User: What surface does this nanobody cover on its target, a bacterial phosphoribosyltransferase domain-containing protein?

Target: MWVTTNHQGLARELLHSFKFEQNRAAADSIYRLMLETYLNSGKTRPDYLIMPVPTATSRVRERGFDHSALLAKKISMSLRLEYLSILGRLGQTRQVGSKRSDRLSQMADNFWVKSPQLVAGRQILLIDDVVTTGATINVASKALRQAGASRVDALIFAKRL

Starting nanobody: QVQLVESGGGLVQAGGSLRLSCAASGSVDSIVIVGWYRQAPGKERELVAAIVMRDGFTYYADSVKGRFTISRDNAKNTVYLQMNSLKPEDTAVYYCAAQTVRRRPDYWGQGTQVTVSS

Here is the predicted structure of the unmutated complex.
């Protein structure tokens, strides 16, 4: 998992502008910083299948778009990599109760692969804007590996402490 | 196929400047990323700068930020590395490499020597 920055200061302000003010310049700044992280990895650059981690359904309905999908599309177009959005996320991830164990258990039940044949043998790069414990990424990765993905990596803009 | 030919290396005093060129031929439309790498004797090859061809996005390693500039001339199918304020630690063989839509293998030039005297 590659993380561009911590969720504080300027990064927090950029995410707020992107998510709640639909600021195009904020979206571009986030995307460019994520792309810099990708290029600076110094590691093998596989023929990744770019895949967003879906945002909870209630947020998408309320705001009209999925922030991780937007970032993933920008990255895939820039790098001329294949984009595929086939992770499903059922229901809203609840944070009522706020215990990490409750949230992890709920997330473990929430991801499924819509078309497993499309990920068989593929190396996948998951795209998301914020991570906390990595539980969401771990659950999504497990579902994709069980569907036959050969490798699952993640590129995340910010880690929340 | 893509062929890459570097030029512009040489000997320069510390604080001086050089401009490296990477001329691409063949299936140049398939190129996604051009990177400049360097390798000093006994060290691993490291990425110095890169340009994403679709949108012109540029990346620089921290060690060269503010001193090196990557650019391209689409009409000549050439990518440049302008190296300013050169230091002895910049001494290395510099390679350009292209990642294409096929991803693997990367195409590499033969390299050009840059030597910075103190």
């Amino acid at each position: 998992m590659w993380v561009t920055t911590n969720h504080q200061g300027l990064a927090r302000e950029l995410l707020h502008s992107f998510k709640f003010e639909q600021n195009r310049a904020a979206a571009d700044s986030i995307y460019r910083l994520m792309l810099e992280t990708y290029l600076n990895s110094g590691k093998t650059r596989p023929d990744y299948l770019i895949m967003p981690v879906p945002t909870a359904t209630s947020r998408v309905r309320e705001r009209g778009f999925d922030h991780s999908a937007l970032l993933a599309k920008k990255i895939s177009m820039s790098l001329r990599l294949e984009y595929l959005s086939i992770l499903g996320r059922l229901g809203q991830t609840r944070q009522v109760g706020s215990k990490r164990s409750d949230r992890l258990s709920q997330m473990a039940d929430n991801f499924w692969v819509k078309s497993p044949q499309l990920v068989a043998g593929r190396q996948i790069l998951l795209i998301d804007d914020v991570v906390t414990t990595g539980a969401t990424i771990n659950v999504a990765s497990k579902a994709l590996r069980q569907a036959g993905a050969s490798r699952v990596d993640a590129l995340i803009f910010a880690k929340r402490l | 196929q893509v062929q890459l030919v570097e030029s512009g290396g040489g000997l320069v005093q510390a604080g001086g400047s050089l401009r490296l060129s990477c001329a691409a031929s063949g299936s140049v439309d398939s190129i996604v990323i051009v990177g400049w790498y360097r390798q000093a004797p006994g060290k691993e090859r490291e990425l110095v700068a890169a340009i994403v061809m679709r949108d012109g996005f540029t990346y620089y390693a921290d060690s060269v930020k503010g001193r090196f500039t990557i650019s391209r001339d689409n009409a000549k199918n050439t990518v440049y590395l302008q190296m300013n304020s050169l230091k002895p630690e910049d001494t290395a063989v510099y390679y350009c490499a292209a990642q294409t839509v096929r991803r693997r293998p990367d195409y590499w030039g033969q390299g050009t020597q840059v030597t910075v005297s103190s």

Advisor: It covers a helical patch around the target's Leu35, Leu39 and Leu79, bordered by loops carrying Arg45, Asp47 and Arg80. The binder's CDR2 lies along the helices, CDR1 meets Leu39, Leu79 and Arg80, and CDR3 reaches the loops. Numbering is sequential along each chain, not an antibody scheme. All structures and binding effects here are computed predictions, not laboratory measurements.

User: Is the binder with R54T and R104D predicted to lose affinity?

Advisor: Yes, it is. In CDR2, Arg54 only grazes the target's Met77 and Ser78, while Thr54 hydrogen-bonds to the Ser78 backbone and rests against Arg80. In CDR3, Asp104 gives up Arg104's contact with target Thr44. That loss or the reduced positive charge may outweigh the new bond. Both mutations are dropped.

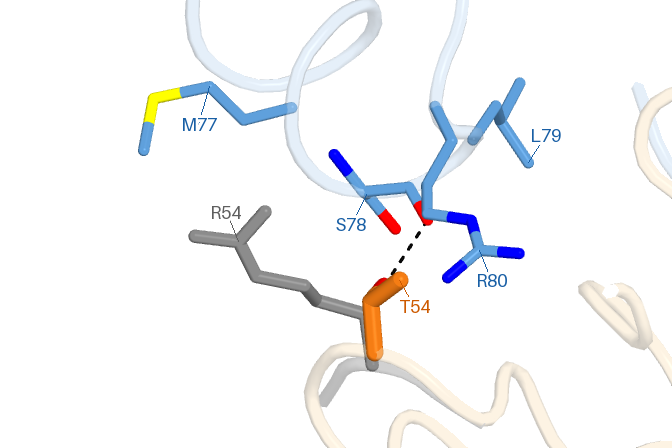
R54T beside target Met77, Ser78, Leu79 and Arg80, with the old side chain gray, the new one orange and target residues blue. Dashes in these pictures mark polar contacts in a single prediction; only those that persist from model to model count as bonds in the text.

User: Would V52I with T100V bind any differently from the starting design in the model?

Advisor: Yes, more weakly. Ile52 in CDR2 packs against the target's Leu35 and Leu39, which valine only brushes, and CDR3 position 100 makes no lasting contact either way. These contacts don't explain the decline, and the starting design stays.

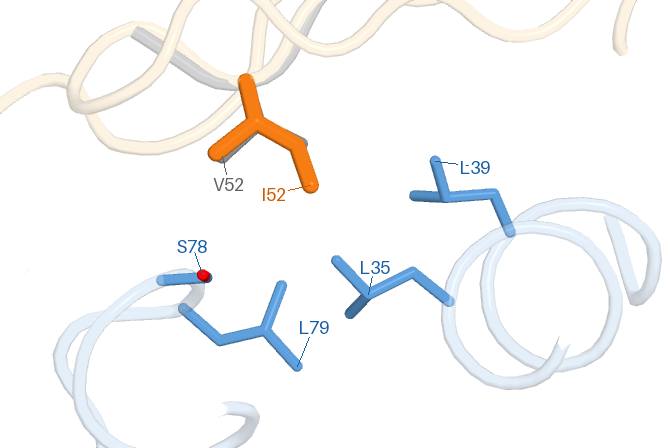
V52I with target Leu35, Leu39, Ser78 and Leu79.

User: Is F57W with V101P a predicted gain in affinity?

Advisor: No, it sharply reduces it. Phe57 in CDR2 lies across the target's Arg32, Leu35, Glu36 and Leu39, and Val101 skims Arg80. The variant has no reliable placement. Tryptophan may crowd the helix, or proline may distort CDR3.

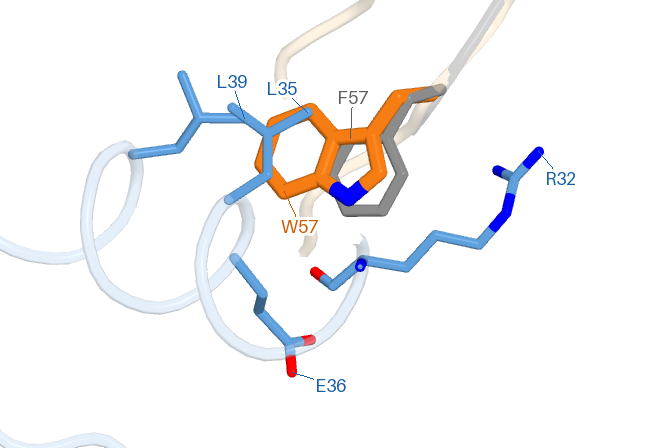
F57W, overlaid on the earlier pose, with target Arg32, Leu35, Glu36 and Leu39.

User: Are R54I and F57M expected to make the binder less effective?

Advisor: Yes, much less. The model cannot settle on a complex. Flexible methionine may cover the target's Leu35 and Leu39 less well than Phe57, while isoleucine removes a charge near Met77 and Ser78.

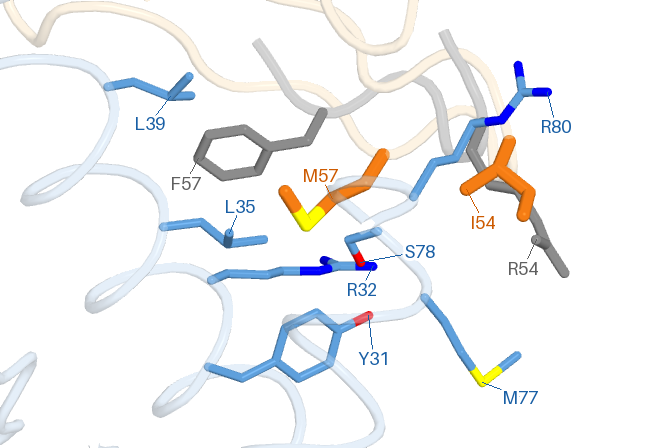
F57M and R54I with target Tyr31, Arg32, Leu35, Leu39, Met77, Ser78 and Arg80.

User: Is the R54Y, D55W variant predicted to bind worse than the starting design?

Advisor: Yes, far worse. Asp55 in CDR2 hydrogen-bonds to the target's Tyr31 and Ser78, and tryptophan cannot accept those bonds. Adjacent aromatic rings may also be too bulky here, though the variant's position is too uncertain to tell.

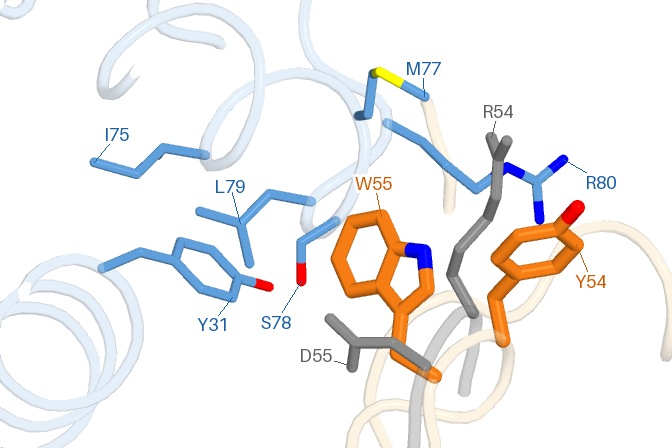
D55W and R54Y, overlaid on the earlier pose, near target Tyr31, Met77, Ser78 and Arg80.

User: Do D29S and Q99E improve predicted binding?

Advisor: Yes. Ser29 in CDR1 keeps the backbone hydrogen bond to the target's Arg80. In CDR3, Gln99 lies against target Arg45 and bonds to its backbone, whereas Glu99 forms a salt bridge with it. Binder Val52 also settles onto target Leu39. The charge pairing is the likeliest cause, though it isn't tested alone. Both mutations carry forward in the best design so far.

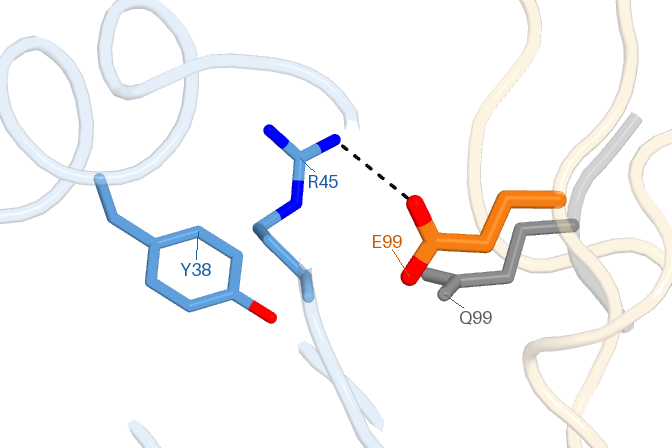
Q99E with target Tyr38 and Arg45.

User: Does adding R54L and E99Q cost affinity in the model?

Advisor: Yes, a great deal, and no dependable pose emerges. In the best design so far, Arg54 hydrogen-bonds to the target's Met77 backbone and leans on Arg80. Leucine's side chain cannot make that bond, and neutral Gln99 cannot form the salt bridge with Arg45.

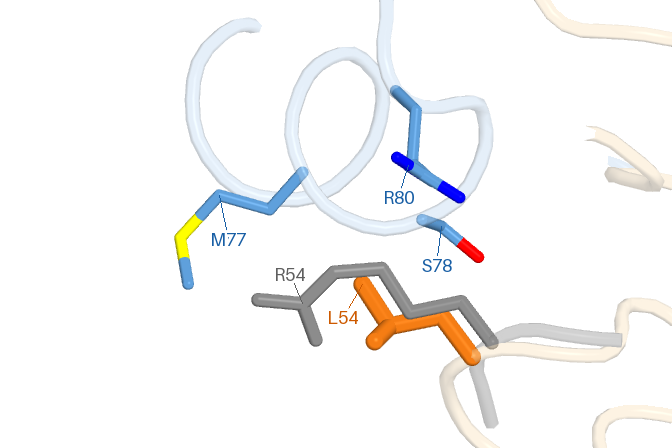
R54L with target Met77, Ser78 and Arg80.

User: Would I33R with E99D change predicted binding?

Advisor: Yes, it becomes far weaker, with no clear docking position. Ile33 in CDR1 sits on the target's Leu39 and Leu79, a greasy spot that probably suits arginine poorly. Asp99 keeps the negative charge but may be too short to reach Arg45.

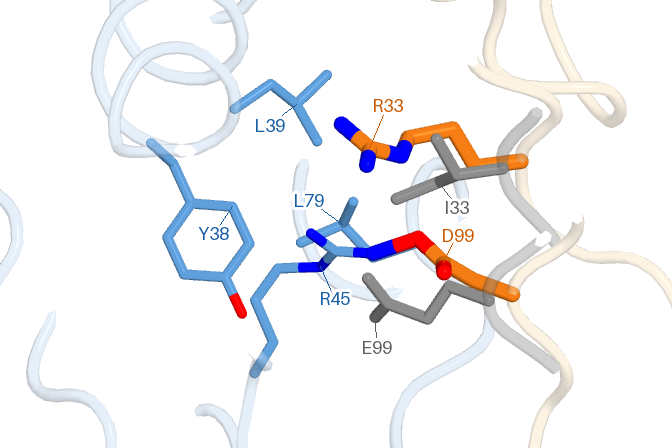
I33R and E99D with target Tyr38, Leu39, Arg45 and Leu79.

User: Is D55N with D106S expected to raise affinity?

Advisor: No, it lowers it steeply, leaving the complex unresolved. Asparagine resembles Asp55 in shape, but may bond less well to the target's Tyr31 and Ser78 without the charge. Serine also removes a CDR3 charge that lies loosely beside target Lys43.

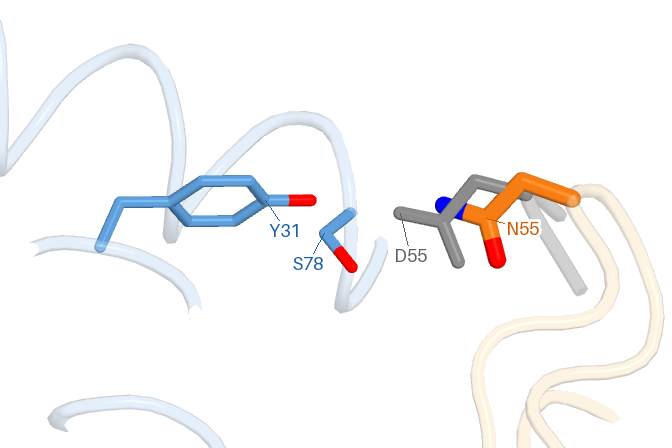
D55N, overlaid on the earlier pose, with target Tyr31 and Ser78.

User: Do S29Y and D55E render the modelled binder less effective?

Advisor: Yes, far less. Tyr29 retains the backbone bond to the target's Arg80, and Glu55 still bonds to Tyr31 and Ser78. Glu55 and binder Val52 also gain packing on Ser78, while Arg54 leaves Arg80. Such modest shifts don't account for so large a drop.

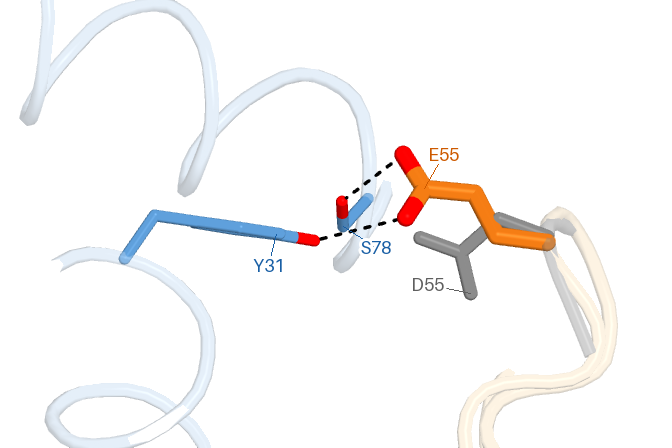
D55E with target Tyr31 and Ser78.

User: Is R54K with R103Y computed to be worse than the best design so far?

Advisor: Yes, worse. Lys54 loses the bond to the target's Met77 backbone. Arg103 in CDR3 packs against target Pro46, Asp47 and Leu81 and bonds to the Leu79 and Arg80 backbones, but Tyr103 hardly reaches Asp47. The binder's Arg104 takes over those backbone bonds, apparently without making up for both changes.

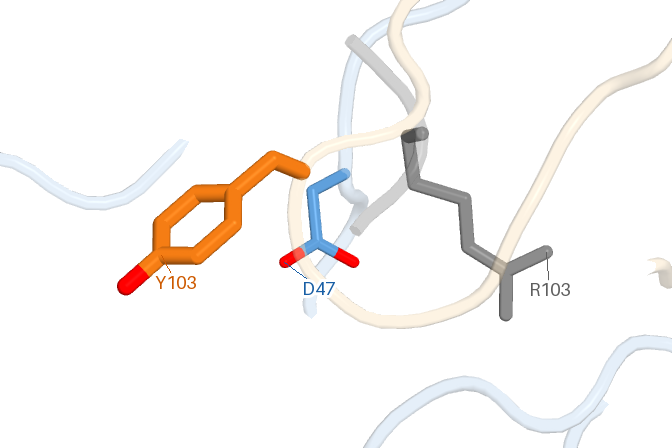
R103Y by target Asp47, with the old binder overlaid on the new pose.

User: Do R103E and D106Y improve binding in the prediction?

Advisor: No, they're roughly neutral. Glu103 loses steady contact, but Arg104 steps in, forming a salt bridge with the target's Asp47 and bonding to the Leu79 backbone. Tyr106 adds packing on target Thr44 and a hydrogen bond to Arg45. These gains may offset the loss, and the best design so far stands.

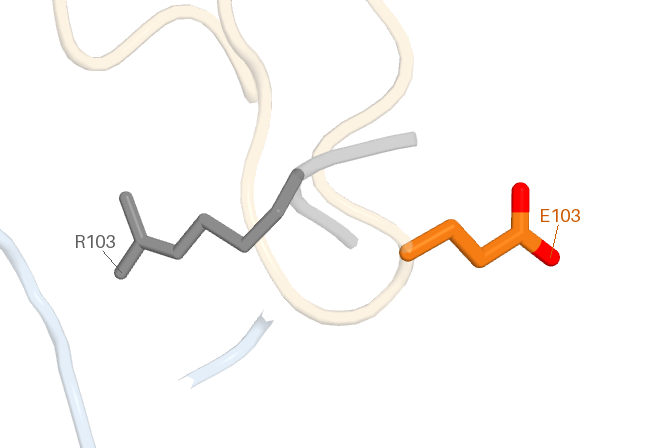
R103E, with the old binder overlaid on the new pose and no target residue close enough to draw.

User: Does the F57N, R104L variant lose predicted affinity?

Advisor: Yes, heavily, and it cannot be placed with confidence. Polar asparagine is probably a poor substitute for Phe57 against the target's Leu35 and Leu39. Leucine also replaces Arg104, which here only grazes target Thr44.

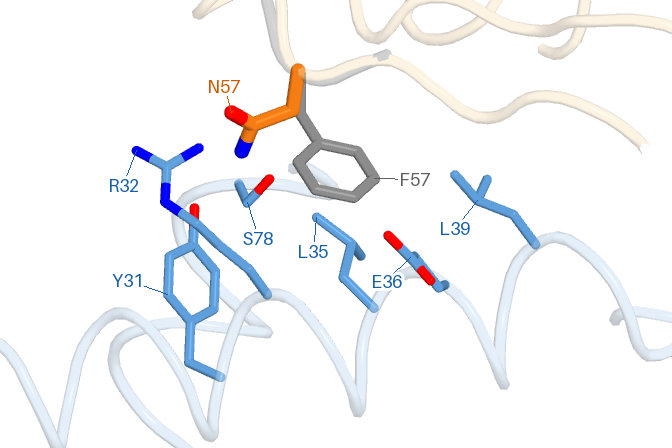
F57N, overlaid on the earlier pose, near target Arg32, Leu35, Glu36 and Leu39.

User: Would V52T with R54E be expected to bind any differently?

Advisor: Yes, much more weakly. Thr52 still touches the target's Leu39, and Glu54 trades the Met77 backbone bond for a salt bridge with Arg80. Losing that bond, or putting a hydroxyl against leucine, may cost more than the bridge returns.

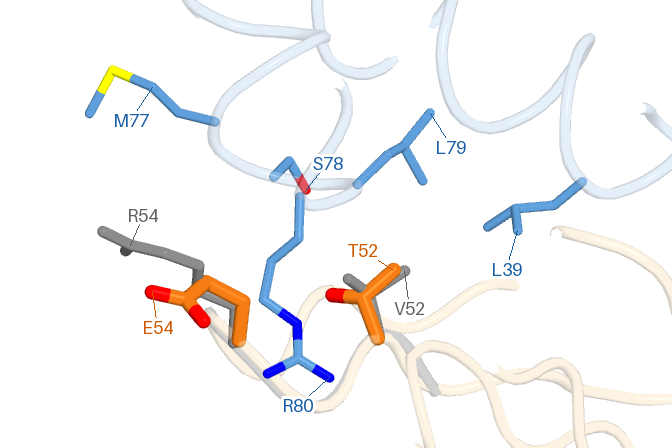
R54E and V52T with target Leu39, Met77, Ser78, Leu79 and Arg80.

User: Is I31V with Y59R a gain in modelled affinity?

Advisor: No, it's a large loss, with no trustworthy pose. Ile31 in CDR1 merely brushes the target's Arg80, whereas Tyr59 in CDR2 covers Glu36, Leu39 and Asn40 and hydrogen-bonds to Asn40. Removing that ring seems the likelier cause.

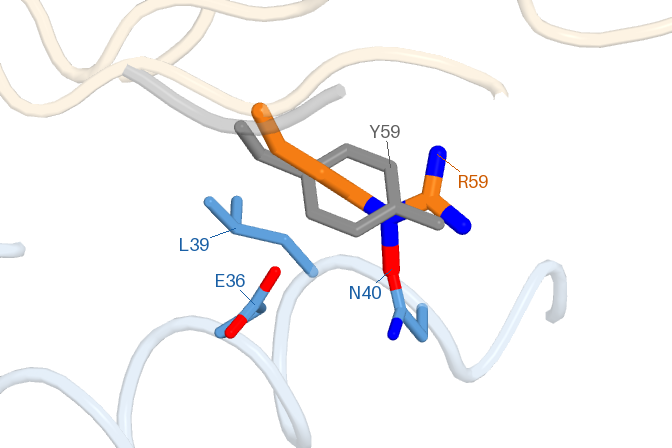
Y59R with target Glu36, Leu39 and Asn40.

User: Are V52I and F57V predicted to make the binder less effective?

Advisor: No, more effective, and both are kept. Ile52 covers the target's Leu35 as well as Leu39, while Val57 leaves Leu39 but holds Arg32, Leu35 and Glu36. Binder Asp55 swaps its bond to Tyr31 for a backbone bond to Arg32, and Tyr59 leaves Glu36. Since V52I fares worse alongside T100V with Phe57 present, the smaller valine may make room for isoleucine, although the designs differ elsewhere too.

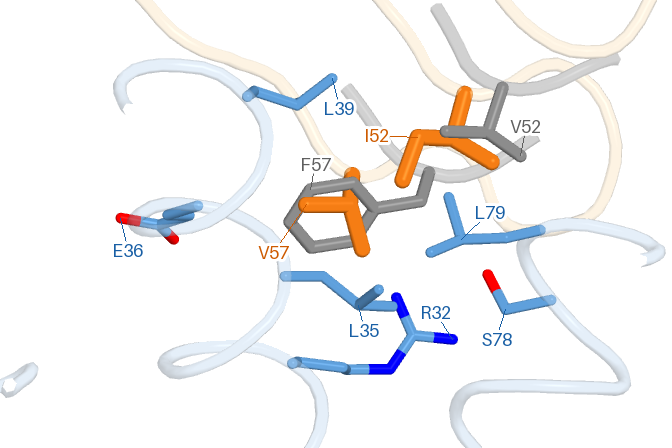
F57V and V52I with target Arg32, Leu35, Glu36, Leu39, Ser78 and Leu79.

User: Which design is best overall?

Advisor: The one carrying D29S, V52I, F57V and Q99E. It is predicted to bind far better than the start, with a confidently modelled interface.

Final nanobody: QVQLVESGGGLVQAGGSLRLSCAASGSVSSIVIVGWYRQAPGKERELVAAIIMRDGVTYYADSVKGRFTISRDNAKNTVYLQMNSLKPEDTAVYYCAAETVRRRPDYWGQGTQVTVSS

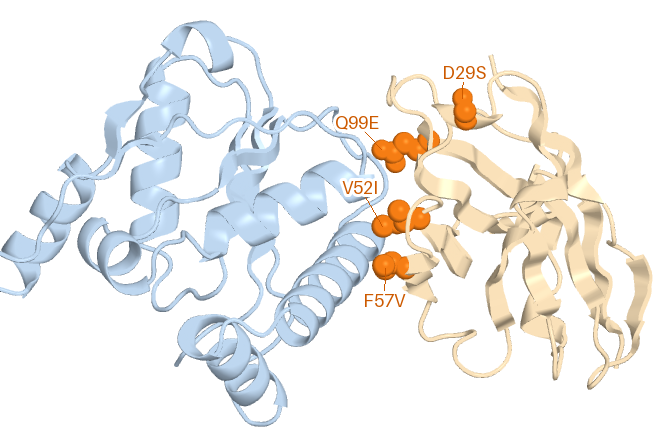
The final complex, with the target pale blue, the binder pale orange and side chains that differ from the start as orange spheres.

User: What does this target want from a binder?

Advisor: Mutations come in pairs, so individual roles are inferred. The predictions favor aliphatic side chains over the target's Leu35 and Leu39, supplied by binder Ile33, Ile52 and Val57, with Tyr59 bonding to Asn40 and Val32 resting on Leu79.

Around that core, they favor Glu99 opposite target Arg45, Asp55 at Ser78 and Arg54 at the Met77 backbone. They also favor a CDR3 arginine by the target's Asp47 and the Leu79 backbone, normally Arg103, though Arg104 can stand in.

They discourage polar or charged residues at binder positions 33, 52 and 57, tryptophan or methionine at 57, and replacing Arg54, Asp55, Tyr59 or Glu99, since even close substitutes at 54, 55 and 99 appear only in designs with weaker predicted binding.